# Side chains at the interface of a TRAP minibinder

The surface that the binder covers on TRAP, a bacterial signal transduction protein, spans several strands and their neighbouring helices and loops. It mixes arginines and tyrosines with acidic side chains. The binder is a helical miniprotein of 77 residues.

Target sequence: MKIYDEYRSYVIEELDDCLTIQKNNDTAYYDVLEAINDLSNDSLCVLNHLYINEGQEETFEQKFLRRNKHLKNVDGFKALRFLRPRTAGRHYIIITLWENRQAFYHWQNSAEYKHTHKHRGTSKGADVKIINRELSYNIRIELADMV

Starting binder: MKTRREFHRALFELFDKIREYLKELRSKGLSKFEAFKIILGKFFPEYKKLWEEVYGPDDPEAYEEFQDDLKEWLHDQ

All structures and binding effects here come from computation, with nothing measured. Every replacement is in the binder, and each mutant is made from, and compared with, the best design so far.

## Phe33Met and Asp68Leu

What happens to binding with methionine in place of Phe33 and leucine in place of Asp68? It likely drops sharply, so the starting design stays.

Phe33, in the second helix, rests against the target's Glu134. Asp68, in the third, forms a salt bridge with the target's Arg140, hydrogen-bonds to the Asn138 backbone and lies against Tyr137. The mutant cannot be placed reliably on the target. Leucine can form neither polar bond, a plausible cause, though methionine may contribute.

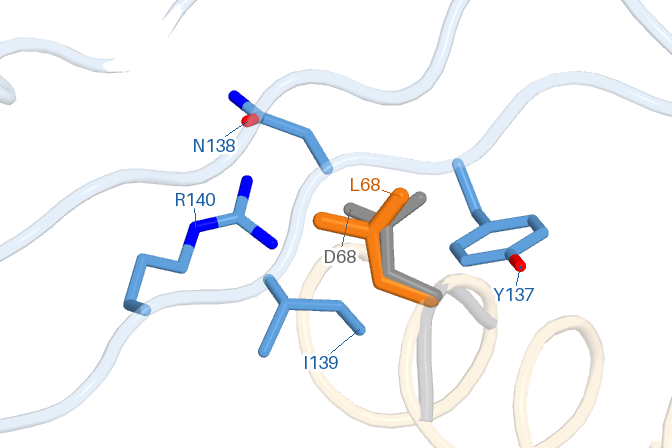
Leucine in place of Asp68, overlaid on the earlier pose near Tyr137, Asn138 and Arg140, with the old side chain gray, the new one orange and target residues blue. Here and below, any dashes link polar atoms that lie close in one sampled model; the text follows the consensus of the predictions, so the two can differ.

## Tyr55Glu

Would you agree that glutamate in place of Tyr55 makes a better binder? The prediction disagrees: it binds worse.

From the second helix, Tyr55 lies against the target's Glu142 and hydrogen-bonds to it. Glutamate loses both interactions and only grazes the target's Arg101. Two carboxylates make poor partners, so the tyrosine's ring and hydroxyl probably suit this spot better.

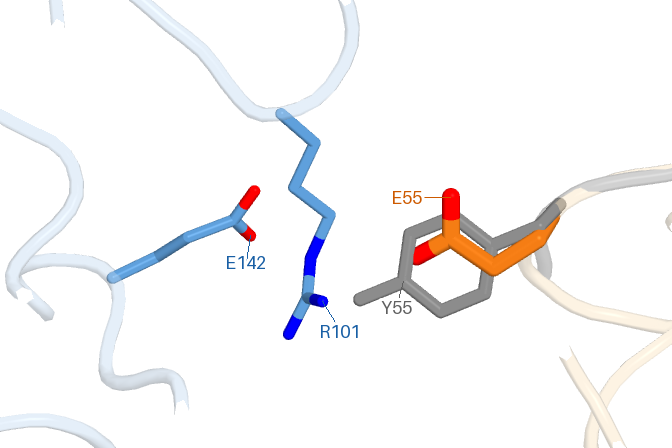
Glutamate in place of Tyr55, with the target's Arg101 and Glu142.

## Arg5Tyr, Phe33Lys and Asp68His

Are tyrosine in place of Arg5, lysine in place of Phe33 and histidine in place of Asp68 positive, negative or null for affinity? Strongly negative, most likely.

Arg5, in the opening loop, has no lasting contact to lose. The other replacements remove the ring beside the target's Glu134 and the negative charge facing Arg140. No dependable pose emerges, and the missing charge is only one suspect.

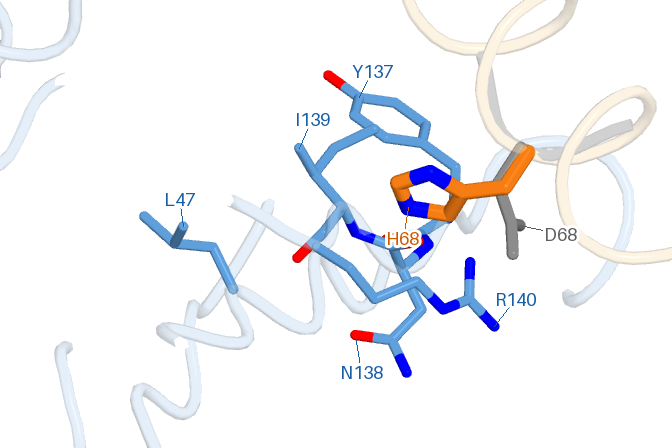
Histidine in place of Asp68, overlaid on the earlier pose near the target's Tyr137, Asn138 and Arg140.

## Glu61Pro, Glu65Phe and Asp68Ala

How does predicted affinity change with proline in place of Glu61, phenylalanine in place of Glu65 and alanine in place of Asp68? It falls steeply.

All lie in the third helix. Glu61 touches the target's Tyr105, while Glu65 hydrogen-bonds to that tyrosine and pairs with Arg101 and Arg140. The mutant's pose is uncertain. Stripping acids from a face that meets arginines could explain this, and proline may also disturb the helix.

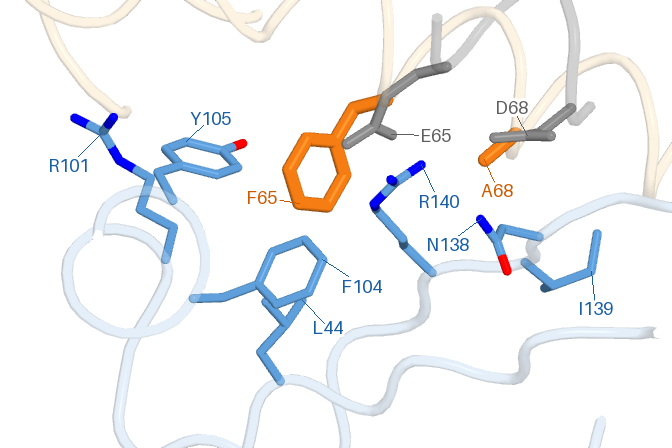
Phenylalanine in place of Glu65 and alanine in place of Asp68, with the target's Arg101, Tyr105 and Arg140.

## Phe12Tyr, Asp68Ser and Glu72Asn

Do tyrosine in place of Phe12, serine in place of Asp68 and asparagine in place of Glu72 sacrifice binding strength? Yes, a great deal, by prediction.

Phe12, in the first helix, leans on the target's Tyr7. Glu72, a turn beyond Asp68, pairs with the target's Arg8 and Lys23 and hydrogen-bonds to Tyr10. Serine and asparagine are polar but cannot form salt bridges, which may be why no convincing pose is found.

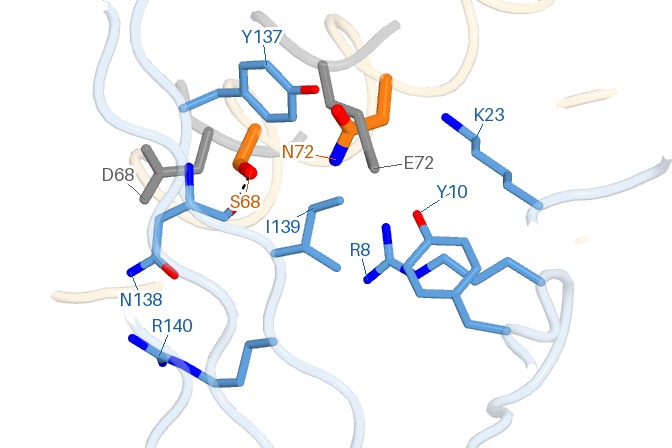
Asparagine in place of Glu72 and serine in place of Asp68, with the target's Arg8, Tyr10, Lys23 and Arg140.

## Glu72Asp and His75Asn

What becomes of binding with aspartate in place of Glu72 and asparagine in place of His75? It likely goes far down.

His75, late in the third helix, only brushes the target's His91 and Tyr137. Aspartate keeps the charge of Glu72 but is a carbon shorter, perhaps too short to reach the target's Arg8, Tyr10 and Lys23. With the pose unresolved and both residues changed, either could be responsible.

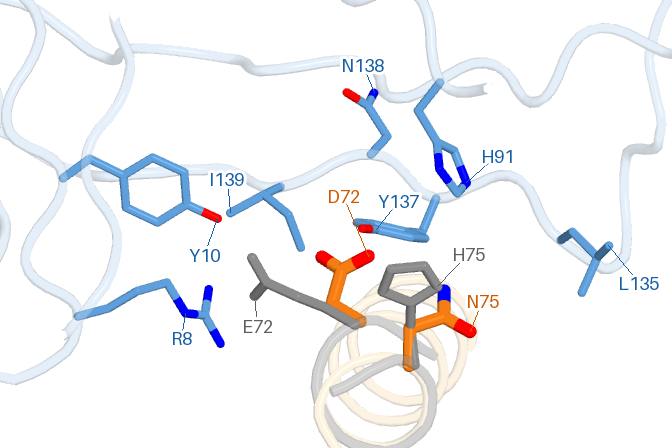
Aspartate in place of Glu72 and asparagine in place of His75, overlaid on the earlier pose near the target's Arg8, Tyr10, His91 and Tyr137.

## Phe33Val, Glu65Arg and Asp68Asn

Is the binder better with valine in place of Phe33, arginine in place of Glu65 and asparagine in place of Asp68? No, it is predicted to bind worse.

Valine shrinks the side chain beside the target's Glu134. Asparagine keeps aspartate's shape without its charge, and arginine puts a positive charge where the target's Arg101 and Arg140 had an acidic partner. Repulsion is plausible, but the pose is too uncertain to show it.

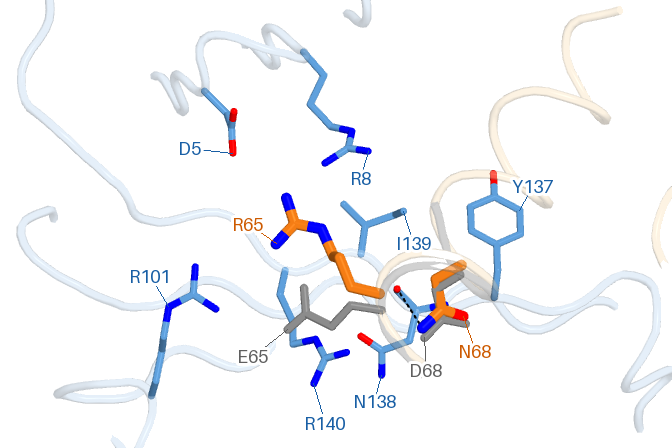
Asparagine in place of Asp68 and arginine in place of Glu65, with the target's Arg101, Asn138 and Arg140.

## Glu61Ile, Glu64Gln and Asp69Glu

How would you rate isoleucine in place of Glu61, glutamine in place of Glu64 and glutamate in place of Asp69 for affinity? Null, most likely, and none is kept.

Isoleucine still rests on the target's Tyr105. Gln64 gives up a salt bridge to the target's Arg140 and a hydrogen bond to Gln108, but removes a negative charge near Glu112. The binder's positions 69 and 72 both lose their pairing with the target's Arg8. These bonds may be dispensable, or gains may offset losses.

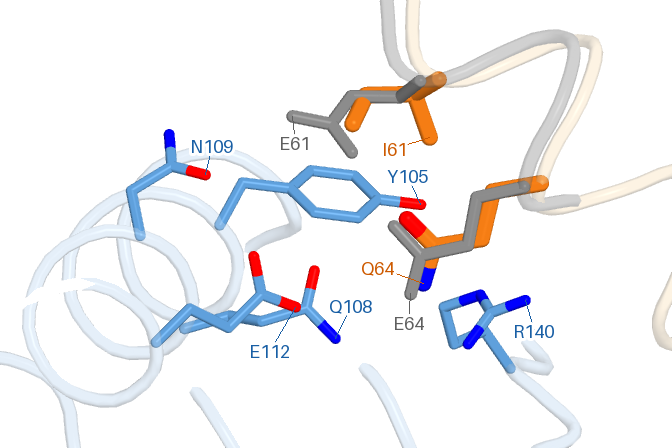
Glutamine in place of Glu64 and isoleucine in place of Glu61, with the target's Tyr105, Gln108, Glu112 and Arg140.

## Arg5Lys

Which way does predicted affinity move with lysine in place of Arg5? It holds steady, so the starting design remains.

The arginine has no persistent partner, and lysine merely skims the target's Glu6. Exchanging positive side chains in a loosely engaged loop seems to matter little.

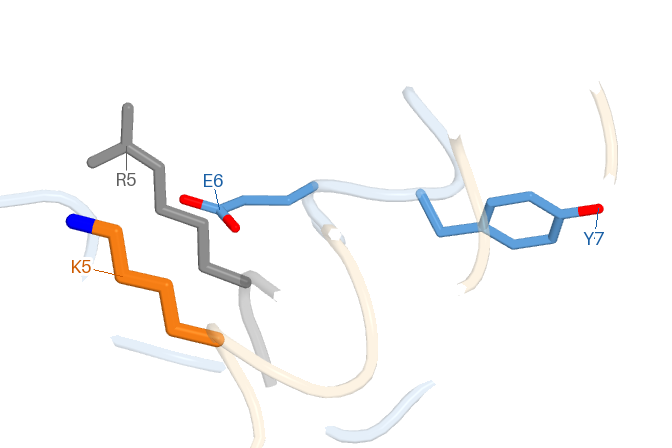
Lysine in place of Arg5, with the target's Glu6 and Tyr7.

## Arg4Tyr

Does tyrosine in place of Arg4 cost binding strength? No, predicted strength is preserved, though without a gain the replacement is dropped.

Arg4, in the same loop, hydrogen-bonds to the backbone of the target's Glu142. Tyrosine instead lies against Glu142 and hydrogen-bonds to the target's Asp5, apparently an even trade.

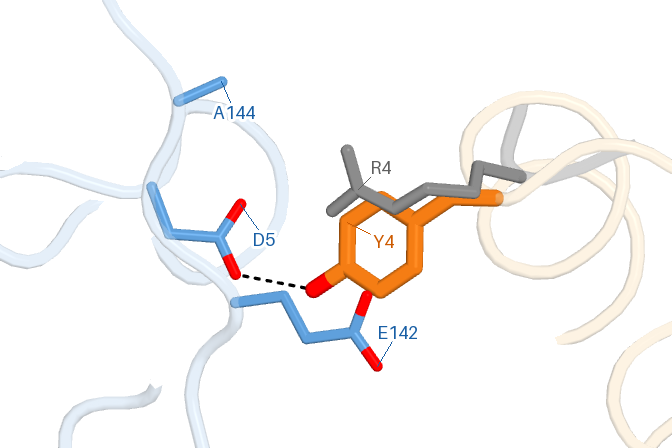
Tyrosine in place of Arg4, with the target's Asp5 and Glu142.

## Glu13Val and Trp51Tyr

What happens to binding with valine in place of Glu13 and tyrosine in place of Trp51? It likely goes up, and this mutant becomes the best design so far.

Position 13, in the first helix, stays clear of the target. In the second helix, Trp51 hardly reaches the target's Arg101, whereas tyrosine hydrogen-bonds to it. The binder's Arg5 also gains a salt bridge with the target's Glu6, while the binder's Glu64 loses its bond to Gln108. Tyrosine's hydroxyl offers a reasonable explanation, but neither replacement is tested alone.

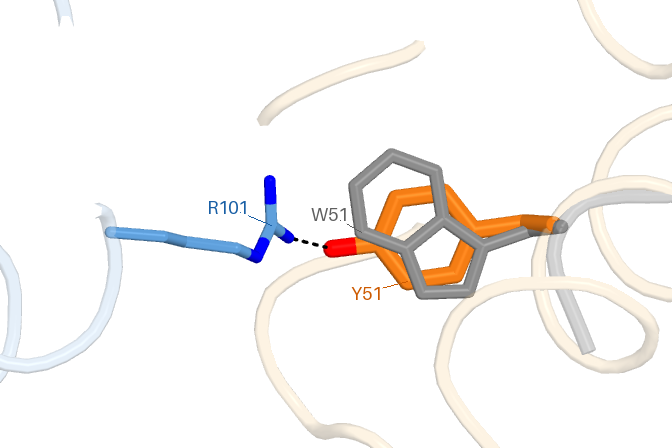
Tyrosine in place of Trp51, with the target's Arg101.

## Tyr55Asp

Would you accept that aspartate in place of Tyr55 improves on this design? The prediction says otherwise: binding is weaker.

Tyr55 now rests on the target's Arg101 and hydrogen-bonds to Glu142. Aspartate holds neither, and the binder's Tyr51 also loses its bond to Arg101. As with glutamate, an acid seems unable to stand in for the ring, even with an arginine nearby.

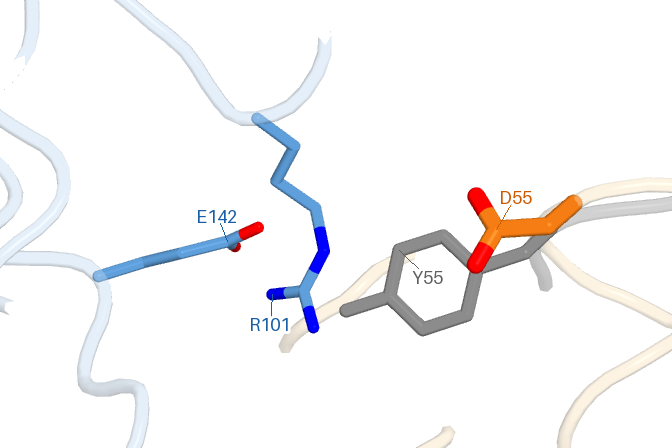
Aspartate in place of Tyr55, with the target's Arg101 and Glu142.

## Phe33Tyr, Tyr55Arg and Asp68Leu

Do tyrosine in place of Phe33, arginine in place of Tyr55 and leucine in place of Asp68 count as positive, negative or null for affinity? Very negative, most likely.

Position 33 keeps a ring, yet the mutant has no trustworthy pose. Arginine might suit the target's Glu142 but repel Arg101, and leucine again removes the acid facing Arg140. Their separate effects are unknown.

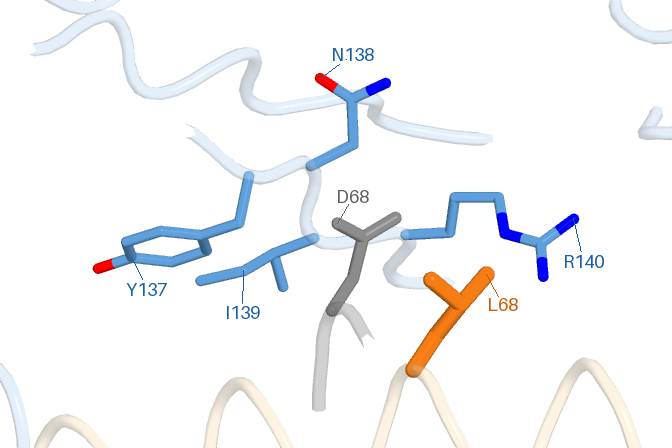
Leucine in place of Asp68, with the target's Tyr137, Asn138 and Arg140.

## Arg5Lys with Val13 and Tyr51 present

How does predicted affinity respond to lysine in place of Arg5 in this newer design? It barely moves, and arginine stays.

Arg5 here forms a salt bridge with the target's Glu6, while lysine simply lies against that residue. The bridge therefore seems to contribute little.

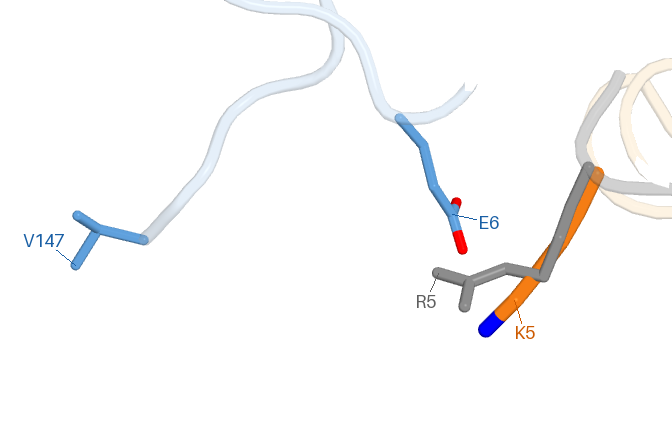
Lysine in place of Arg5, with the target's Glu6 and Val147.

## Arg5Lys, Arg9Pro and Phe12Ile

Do lysine in place of Arg5, proline in place of Arg9 and isoleucine in place of Phe12 sacrifice strength? No, predicted strength improves, and all are carried forward.

None of the new residues touches the target steadily, so the old contacts of positions 5 and 12 with the target's Glu6 and Tyr7 disappear. Elsewhere, the binder's Asp59 gains a salt bridge with the target's Arg101. Lysine alone makes little difference, so proline and isoleucine may help by reshaping the start of the first helix, where proline is often tolerated.

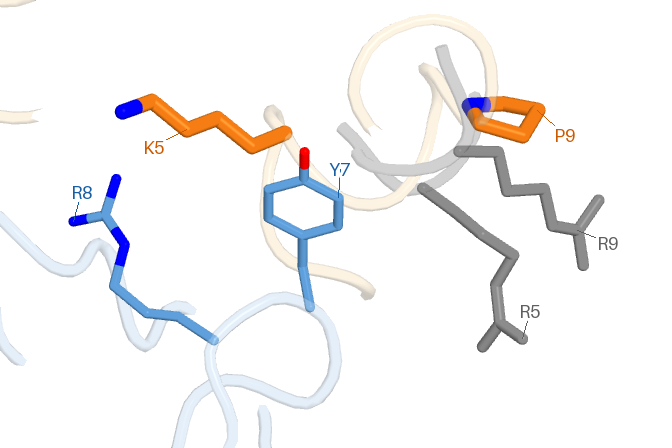
Lysine in place of Arg5 and proline in place of Arg9, near the target's Tyr7 and Arg8, with the old binder overlaid on the new pose.

## Ile38Ala

What does alanine in place of Ile38 do to binding? It likely raises it, making this mutant the best design so far.

Neither side chain at this second-helix position contacts the target steadily, so the contacts do not explain the gain. Alanine favors helices and might alter the binder's internal packing.

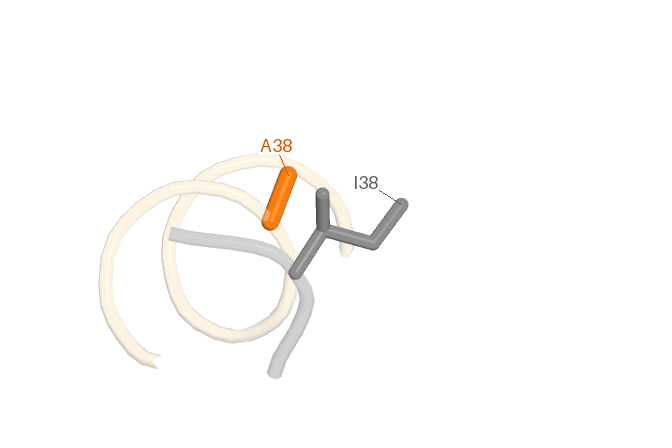
Alanine in place of Ile38, with no target residue close enough to draw.

## His75Met

Would you agree that methionine in place of His75 gives a better binder? The prediction disagrees: it binds far worse.

His75 now rests on the target's Tyr137. Methionine keeps that contact and adds the target's His91. Farther away, the binder's His8 and Ile12 settle against the target's Tyr7, but the binder's Arg4 loses a salt bridge to Glu6, and its Phe7 leaves the target's Tyr4 and Asp5. The local contacts do not explain so large a loss, though the distant rearrangement may contribute.

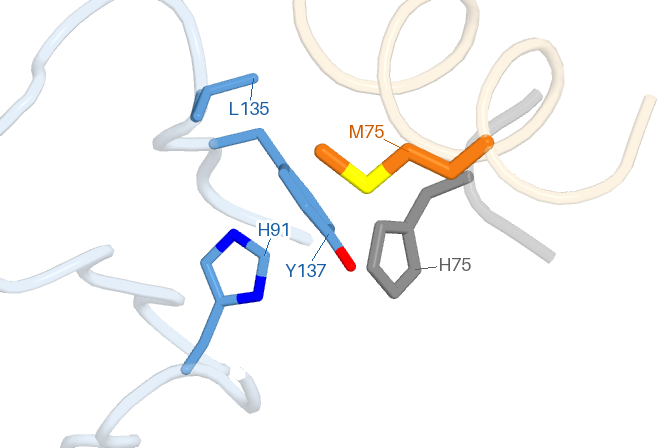
Methionine in place of His75, with the target's His91, Leu135 and Tyr137.

## What the predictions favor against TRAP

The best design overall is the Ala38 mutant, which also carries Lys5, Pro9, Ile12, Val13 and Tyr51. It is predicted to bind far better than the starting design, with a confidently modelled interface.

Final binder: MKTRKEFHPALIVLFDKIREYLKELRSKGLSKFEAFKAILGKFFPEYKKLYEEVYGPDDPEAYEEFQDDLKEWLHDQ

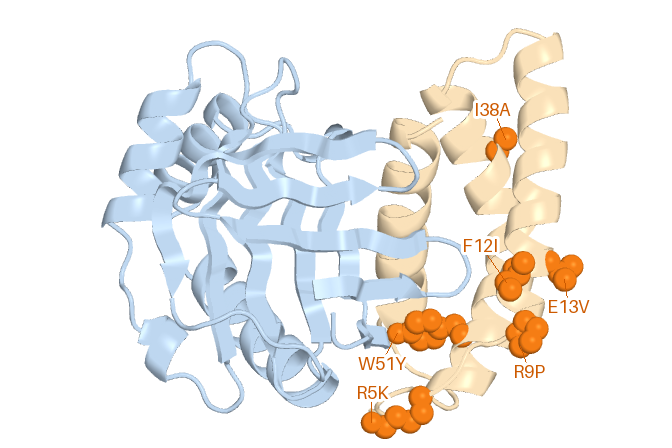
The final complex, with the target pale blue, the binder pale orange and side chains that differ from the start as orange spheres.

The predictions favor an acidic third helix. The binder's Glu65 meets the target's Arg101 and Tyr105, its Asp68 meets Arg140 and the Asn138 backbone, and its Glu72 reaches Arg8, Tyr10 and Lys23. Every mutant that alters one of these fares worse, although none is changed alone. Positions 61, 64 and 69 appear more forgiving.

In the second helix, the predictions favor tyrosine at 55, between the target's Arg101 and Glu142, and probably at 51, bonded to Arg101. They also favor histidine at 75, against the target's Tyr137. The opening loop accepts some variation, and replacements without direct contacts, such as alanine at 38, can improve predicted binding.

The clearest things to avoid are an acid at 55 and methionine at 75, each predicted to weaken binding on its own. Removing or reversing the charge at 65, 68 or 72 also looks unfavorable, as may shortening Glu72.